Scientist: The target is the 16 kDa beta-galactoside-binding lectin isoform X1 from Rhea pennata.

Target sequence: MKQGLVVTQLDVQPGECIKVKGKILSEAKGFAVNVGKDSSTLMLHFNPRFDCKGDVNTIVCNSKEDGAWGEEDRKADFPFQHGDKVEMCISFNAAEATVKLAETEFQFPNRLGMEKIEYLAVEAAGQPWLTRERIGTAAAFEALKRIN

Starting minibinder: MERTYRNEETGIQVTLPGFEETDDEDEEEFFLSITINRKNPDGSTEDLPVVYLILVEIDGKLFIKYREIF

Co-folded model of the target and the binder:
Amino acid sequence: MKQGLVVTQLDVQPGECIKVKGKILSEAKGFAVNVGKDSSTLMLHFNPRFDCKGDVNTIVCNSKEDGAWGEEDRKADFPFQHGDKVEMCISFNAAEATVKLAETEFQFPNRLGMEKIEYLAVEAAGQPWLTRERIGTAAAFEALKRIN
Amino acid sequence: MERTYRNEETGIQVTLPGFEETDDEDEEEFFLSITINRKNPDGSTEDLPVVYLILVEIDGKLFIKYREIF
């Protein structure tokens, strides 16, 4: 998995949710949404795989504790298609994390007993994410906004 | 180059990878949005926006067209 957007210093409590909205790239091999304490300690690694690591149209869930992956849990349903707009709500309680979609949801046990989410990462397989630093170019970025 | 943005009121930090920027008008736009749905003591909820990106895909790579960090 390649690095992507990272959000830290969150204080998401049981019963609250993280809304992740986006569009699945037409050639994506997979993507992941990670939530937990930090990059080494994850309550949930939610990894839909279109075609990667030997999986086809399979959601793989796992936990991570101090850098070590736990036991993989593969889900029976795969409600994702390339080009889809995805809206998911990730929440948790003492027993489990839940990923809620429009017509279905997935659960994964709260193996680490986490009481809050401090970290979120969104990752994509197969393609690097690129950015160009805009030093002193707020006006140029504002011009892009006006065109749109 | 990776950049980290901090909201001084919430303390929330957003780190973007080294996205290349583009002003391409002809490609279909994509978005990625992160929002926290907070739960108030009275049972009501509120949305706390965190980050909103407009992206375009060129030759299988994502480029940033717009970013807003809340």

All structures and changes in binding here are predictions, not measurements.

In the first round, what does swapping the binder's proline 17 to glutamine, isoleucine 34 to phenylalanine and aspartate 47 to glutamate do?

Colleague: It leaves predicted binding about unchanged, so the starting design remains the incumbent. Phe34 extends its strand's hydrophobic contact to the target's Val7 and Val122, Gln17 adds a backbone hydrogen bond to Gly4, and Glu47 keeps the salt bridge to Lys19. However, the binder's Ile36 and Val51 lose contacts, perhaps offsetting the gains.

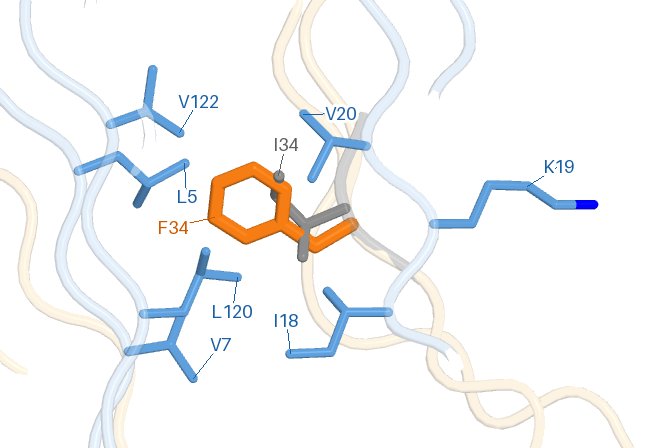
Isoleucine 34 to phenylalanine near the target's Leu5, Val20 and Leu120, with the old side chain gray, the new orange and target residues blue. Each close-up shows one of several predicted models, with close polar atoms joined by dashes; the description keeps to bonds found in a majority of the models.

Scientist: What would you anticipate from glutamate 21 to methionine, phenylalanine 30 to glutamine and phenylalanine 31 to glycine?

Colleague: Essentially no predicted change, so none is kept. Gln30 still lies against the target's Lys23 and Leu25. Gly31 gives up a backbone bond to Lys23 and most other contact, while Met21 finds the target's Ile135, possibly compensating.

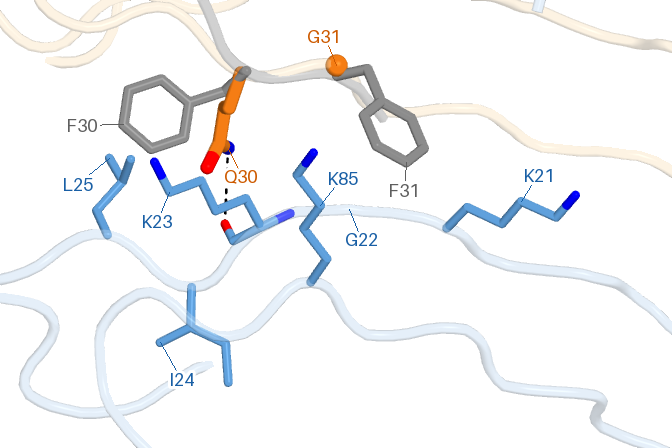
Phenylalanine 30 to glutamine and phenylalanine 31 to glycine, near the target's Lys21, Lys23 and Leu25.

Scientist: Does phenylalanine 19 to leucine hurt binding?

Colleague: No, it is predicted to help, and this becomes the incumbent. In this binder loop, Phe19 rests on the target's Thr131, whereas Leu19 only grazes Leu130. The binder repositions, but the contacts don't explain the gain.

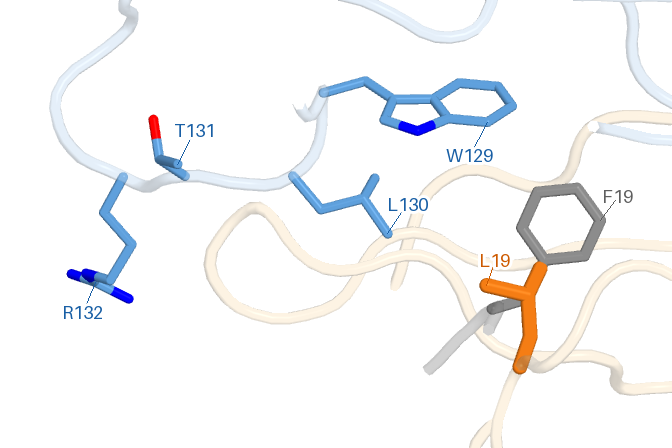
Phenylalanine 19 to leucine beside the target's Trp129 through Arg132.

Scientist: Do glutamine 13 to tyrosine, asparagine 37 to aspartate and tyrosine 52 to glutamate improve recognition?

Colleague: No, predicted recognition worsens. Positions 13 and 37 keep their backbone bonds to the target's Thr8 and Cys17, and 52 has no steady contact either way. The binder shifts and its Phe31 loses a backbone bond to Lys23, suggesting frayed strand pairing.

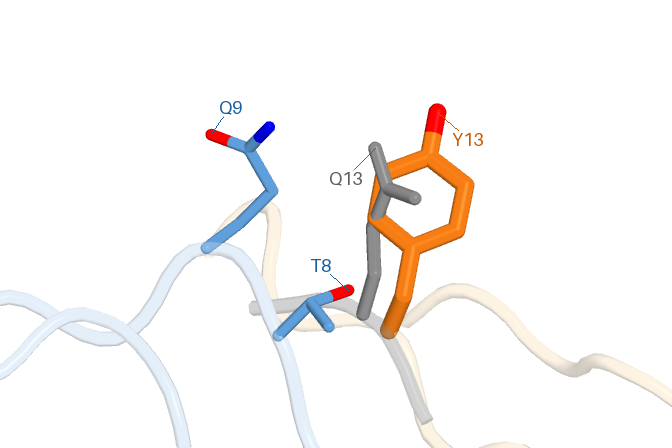
Glutamine 13 to tyrosine beside the target's Thr8 and Gln9.

Scientist: Is binding worse or better with isoleucine 12 to serine, glutamate 28 to tyrosine and glycine 60 to glutamine?

Colleague: Worse, by prediction. Small, polar Ser12 loses the hydrophobic contact with the target's Leu10, and Tyr28 trades a salt bridge to Lys23 for contact with Arg132. Gln60 makes no lasting contact. Either loss could be responsible.

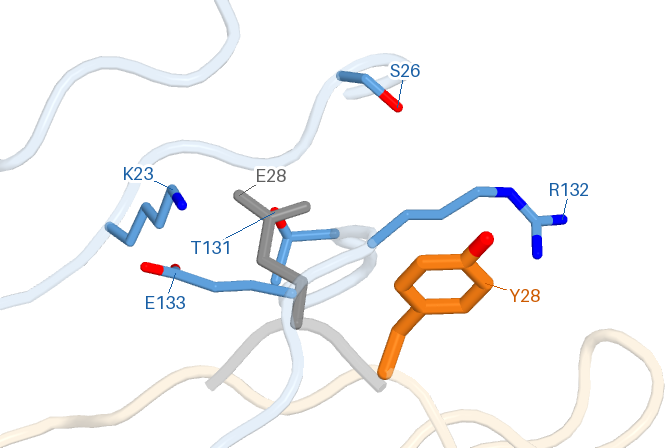
Glutamate 28 to tyrosine near the target's Lys23 and Arg132.

Scientist: Explain what glycine 18 to aspartate, glutamate 29 to glutamine and threonine 35 to isoleucine do.

Colleague: They enhance predicted binding and all carry forward. Gln29 gains a backbone bond to the target's Glu133, and Asp18 brushes Gln3. Ile35 keeps its backbone bond to Lys19 and now lies against Lys19 and Lys21, whose long carbon chains can suit a nonpolar neighbour. No single swap can be credited.

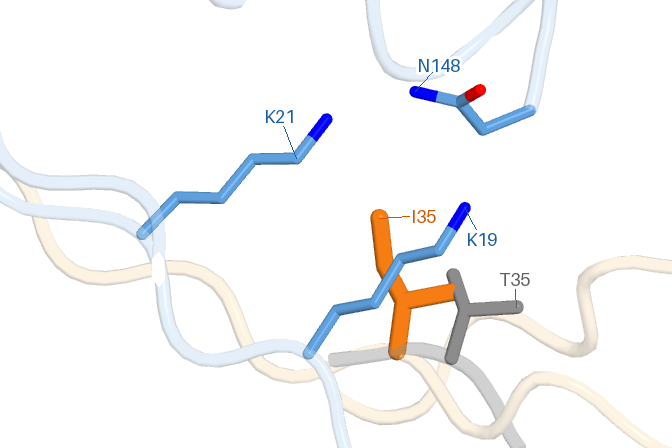
Threonine 35 to isoleucine beside the target's Lys19 and Lys21.

Scientist: What would you expect from glutamate 28 to glutamine, leucine 32 to methionine and isoleucine 36 to methionine?

Colleague: A predicted decline. Gln28 loses faint contact with the target's Arg132 and Arg134. Met32 keeps Leu5 and Val122 but loses Leu130, while Met36 keeps Val12 but loses Leu10 and Ile18. Branched side chains may fill this hydrophobic surface better than flexible methionine.

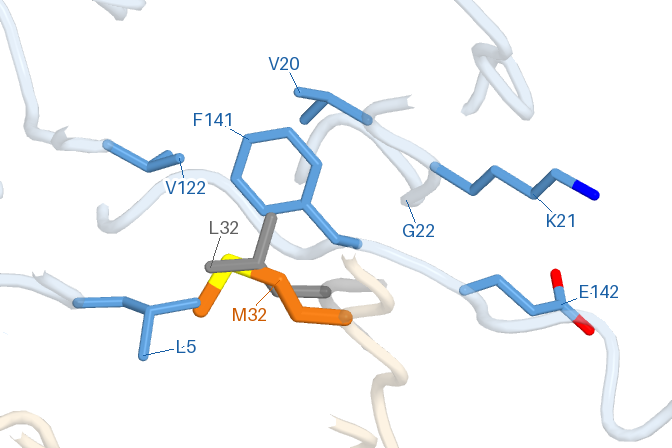
Leucine 32 to methionine near the target's Leu5 and Val122.

Scientist: Do glutamine 29 to lysine, lysine 39 to tyrosine and valine 50 to aspartate hurt?

Colleague: Yes, predicted binding suffers badly, and no reliable bound arrangement emerges. In the incumbent, positions 29 and 39 hydrogen-bond through their backbones to the target's Glu133 and Glu16, and Val50 touches Val7. A charge against that valine is a plausible culprit.

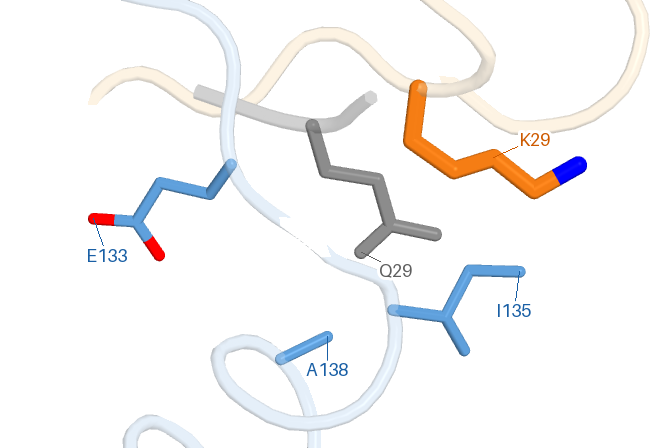
Glutamine 29 to lysine, overlaid on the earlier pose near the target's Glu133.

Scientist: Does proline 17 to lysine improve recognition?

Colleague: No, predicted recognition is about the same, and the incumbent stays. Pro17 touches the target's Gly4 and Leu5; Lys17 touches Gly4 and Val6. Like glutamine earlier, it adds a backbone bond to Gly4 without evident benefit.

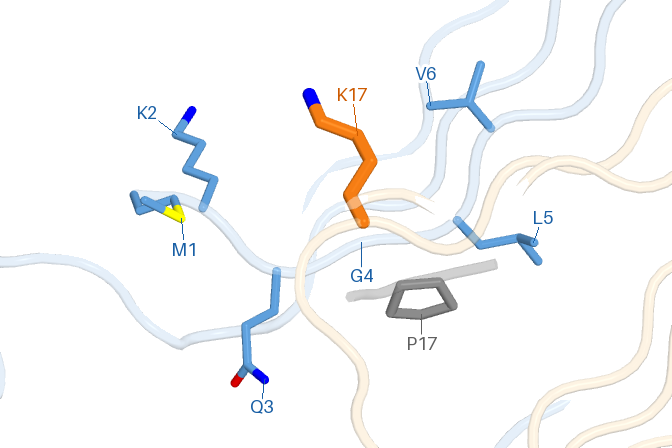
Proline 17 to lysine beside the target's Gly4, Leu5 and Val6.

Scientist: Worse or better with proline 49 to alanine?

Colleague: Far worse in the prediction, although neither residue steadily touches the target. The binder shifts, Phe31 loses the target's Lys21 and Gly22, and Ile35 loses side-chain contact with Lys19. Proline's rigid ring may hold the binder in shape.

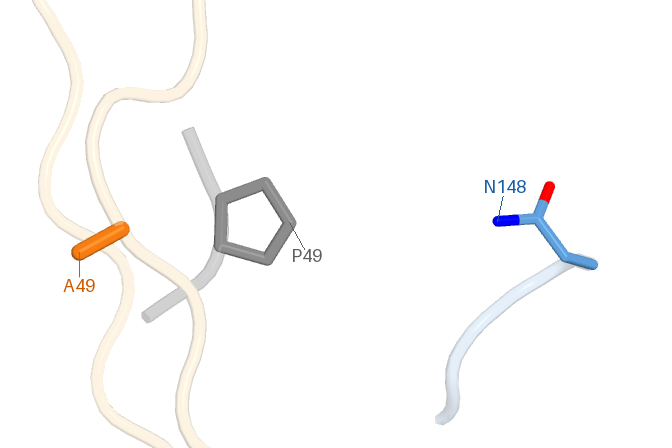
Proline 49 to alanine, with the target's Asn148.

Scientist: What do valine 14 to glutamate, aspartate 18 to asparagine and glutamine 29 to phenylalanine do?

Colleague: They greatly impair predicted binding. Positions 14 and 18 lose their light contacts, and Phe29 loses the bond to the target's Glu133. The binder's Gln13 and Thr15 also unpair from Thr8 and Val6. Perhaps charged Glu14 dislodges this strand, since Val14 sits near the target's nonpolar Leu5, Val6 and Val7.

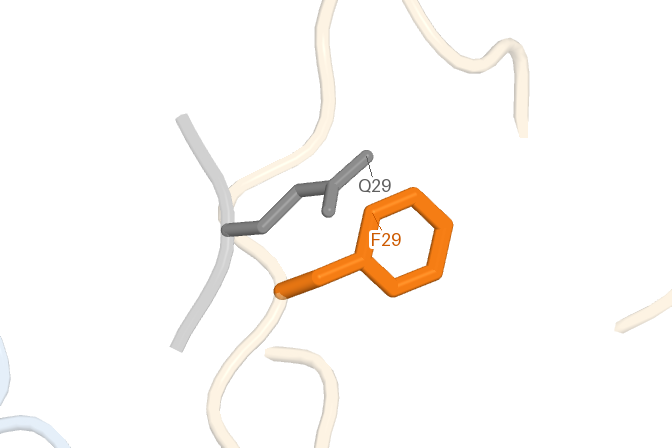
Glutamine 29 to phenylalanine, with the old binder overlaid on the new pose and no target residue close enough to draw.

Scientist: What would you anticipate from glutamine 13 to isoleucine, glutamine 29 to glutamate and phenylalanine 30 to serine?

Colleague: A predicted improvement, giving a new incumbent. Ile13 keeps the backbone bond to the target's Thr8 and adds contact with Gln9. Positions 29 and 30 leave the Leu130 to Glu133 loop and hydrogen-bond with Lys23, while the binder's Glu28 now bonds to Ser26. These polar contacts may secure the strand's end, though the swaps' contributions can't be separated.

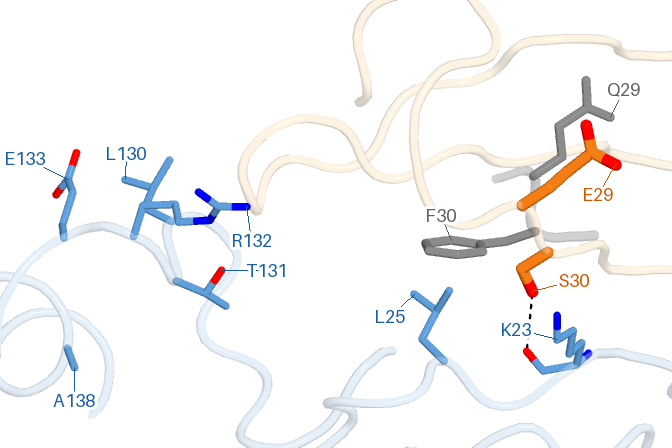
Phenylalanine 30 to serine and glutamine 29 to glutamate, near the target's Lys23, Leu25 and Thr131.

Scientist: Does leucine 32 to lysine hurt?

Colleague: Yes, severely; the prediction no longer settles on a credible complex. Leu32 nestles against the target's Leu5 and Val122, where burying a charge is probably costly.

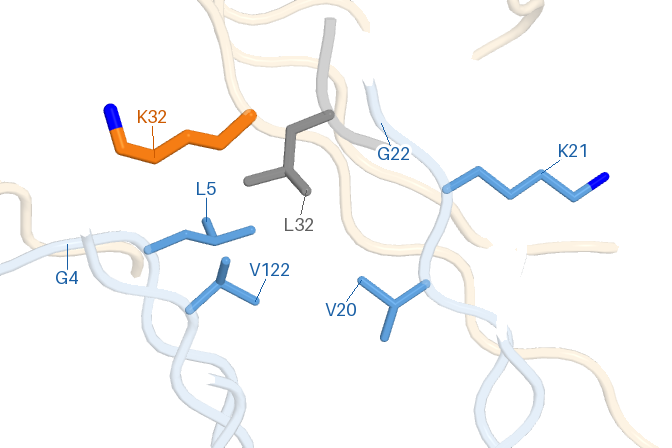
Leucine 32 to lysine, overlaid on the earlier pose near the target's Leu5 and Val122.

Scientist: Do valine 14 to arginine, asparagine 37 to histidine and valine 50 to aspartate improve recognition?

Colleague: No, predicted recognition is far worse, with no dependable placement. Asn37 pairs with the target's Cys17 in the incumbent, and both valines lie near Val7. Charges at 14 or 50 again accompany a collapse, though neither is tested alone.

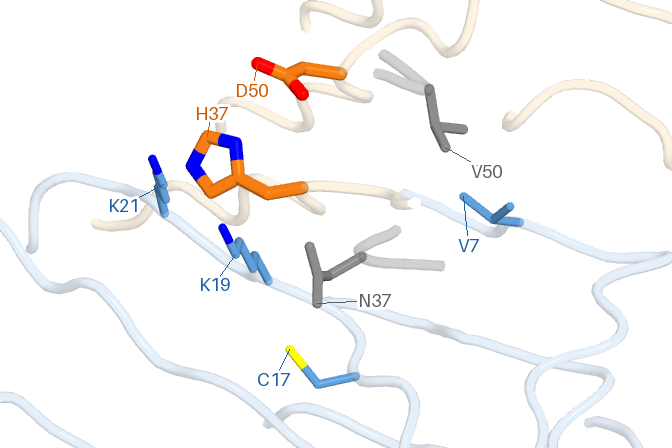
Asparagine 37 to histidine and valine 50 to aspartate, overlaid on the earlier pose near the target's Val7, Cys17 and Lys19.

Scientist: Is binding worse or better with isoleucine 35 to threonine?

Colleague: Neither, by prediction, so isoleucine stays. Thr35 loses side-chain contact with the target's Lys19 but keeps the backbone bond. That suggests Ile35 contributes little here, and that its companion swaps may account for the earlier gain.

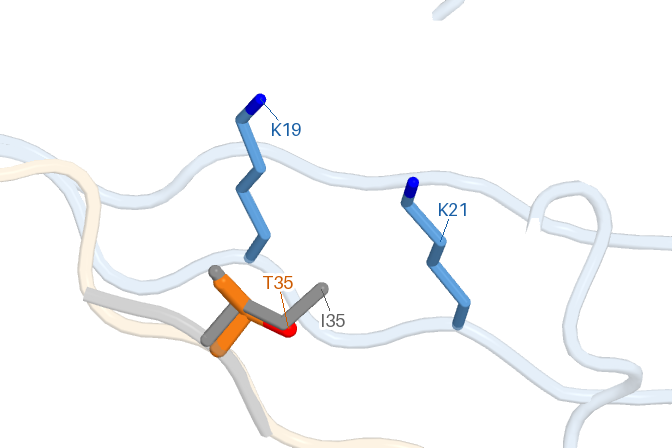
Isoleucine 35 to threonine beside the target's Lys19 and Lys21.

Scientist: Explain what glutamate 27 to methionine, serine 30 to aspartate and isoleucine 34 to valine do.

Colleague: They impair predicted binding. Met27 stays clear of the target, and Asp30 gains a salt bridge to Lys23, but the binder's Glu28 loses its bonds to Ser26. Shorter Val34 keeps the target's Leu120 while losing Leu5 and Val20, so it may underfill a space that tolerates phenylalanine.

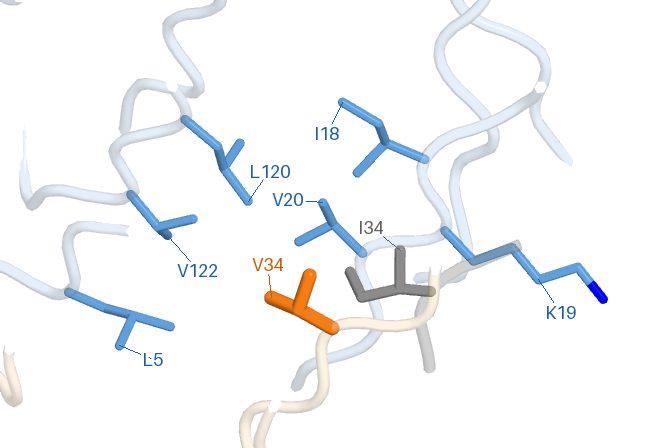
Isoleucine 34 to valine near the target's Leu5, Val20 and Leu120.

Scientist: Which design is best overall?

Colleague: The round twelve design, predicted to bind far better than the start. Its new residues are Ile13, Asp18, Leu19, Ser30 and Ile35, with position 29 back at glutamate.

Final sequence: MERTYRNEETGIIVTLPDLEETDDEDEEESFLSIIINRKNPDGSTEDLPVVYLILVEIDGKLFIKYREIF

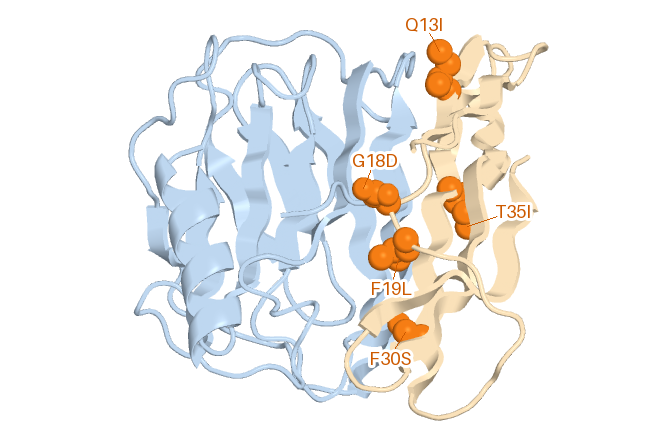
The final complex, with the target pale blue, the binder pale orange and changed side chains as orange spheres.

Scientist: What does this target want from a binder?

Colleague: The predictions favor backbone pairing along two strands: binder positions 13 and 15 with the target's Thr8 and Val6, and 31, 33, 35 and 37 with Lys23, Lys21, Lys19 and Cys17. They favor hydrophobic side chains alongside: Leu32 against the target's Leu5 and Val122, an isoleucine-sized or larger residue at 34, Ile12 and Ile36 against Leu10, and Val50 against Val7.

At the edges, the best model uses polar binder residues, with Glu28 and Ser30 hydrogen-bonding to the target's Ser26 and Lys23, and Arg38 and Asp47 forming salt bridges to Glu16 and Lys19. Binder positions 17 and 35 look tolerant, and 19 does better with leucine than phenylalanine. The predictions argue against replacing Pro49, placing a charge at 32 and, less certainly, placing one at 14 or 50.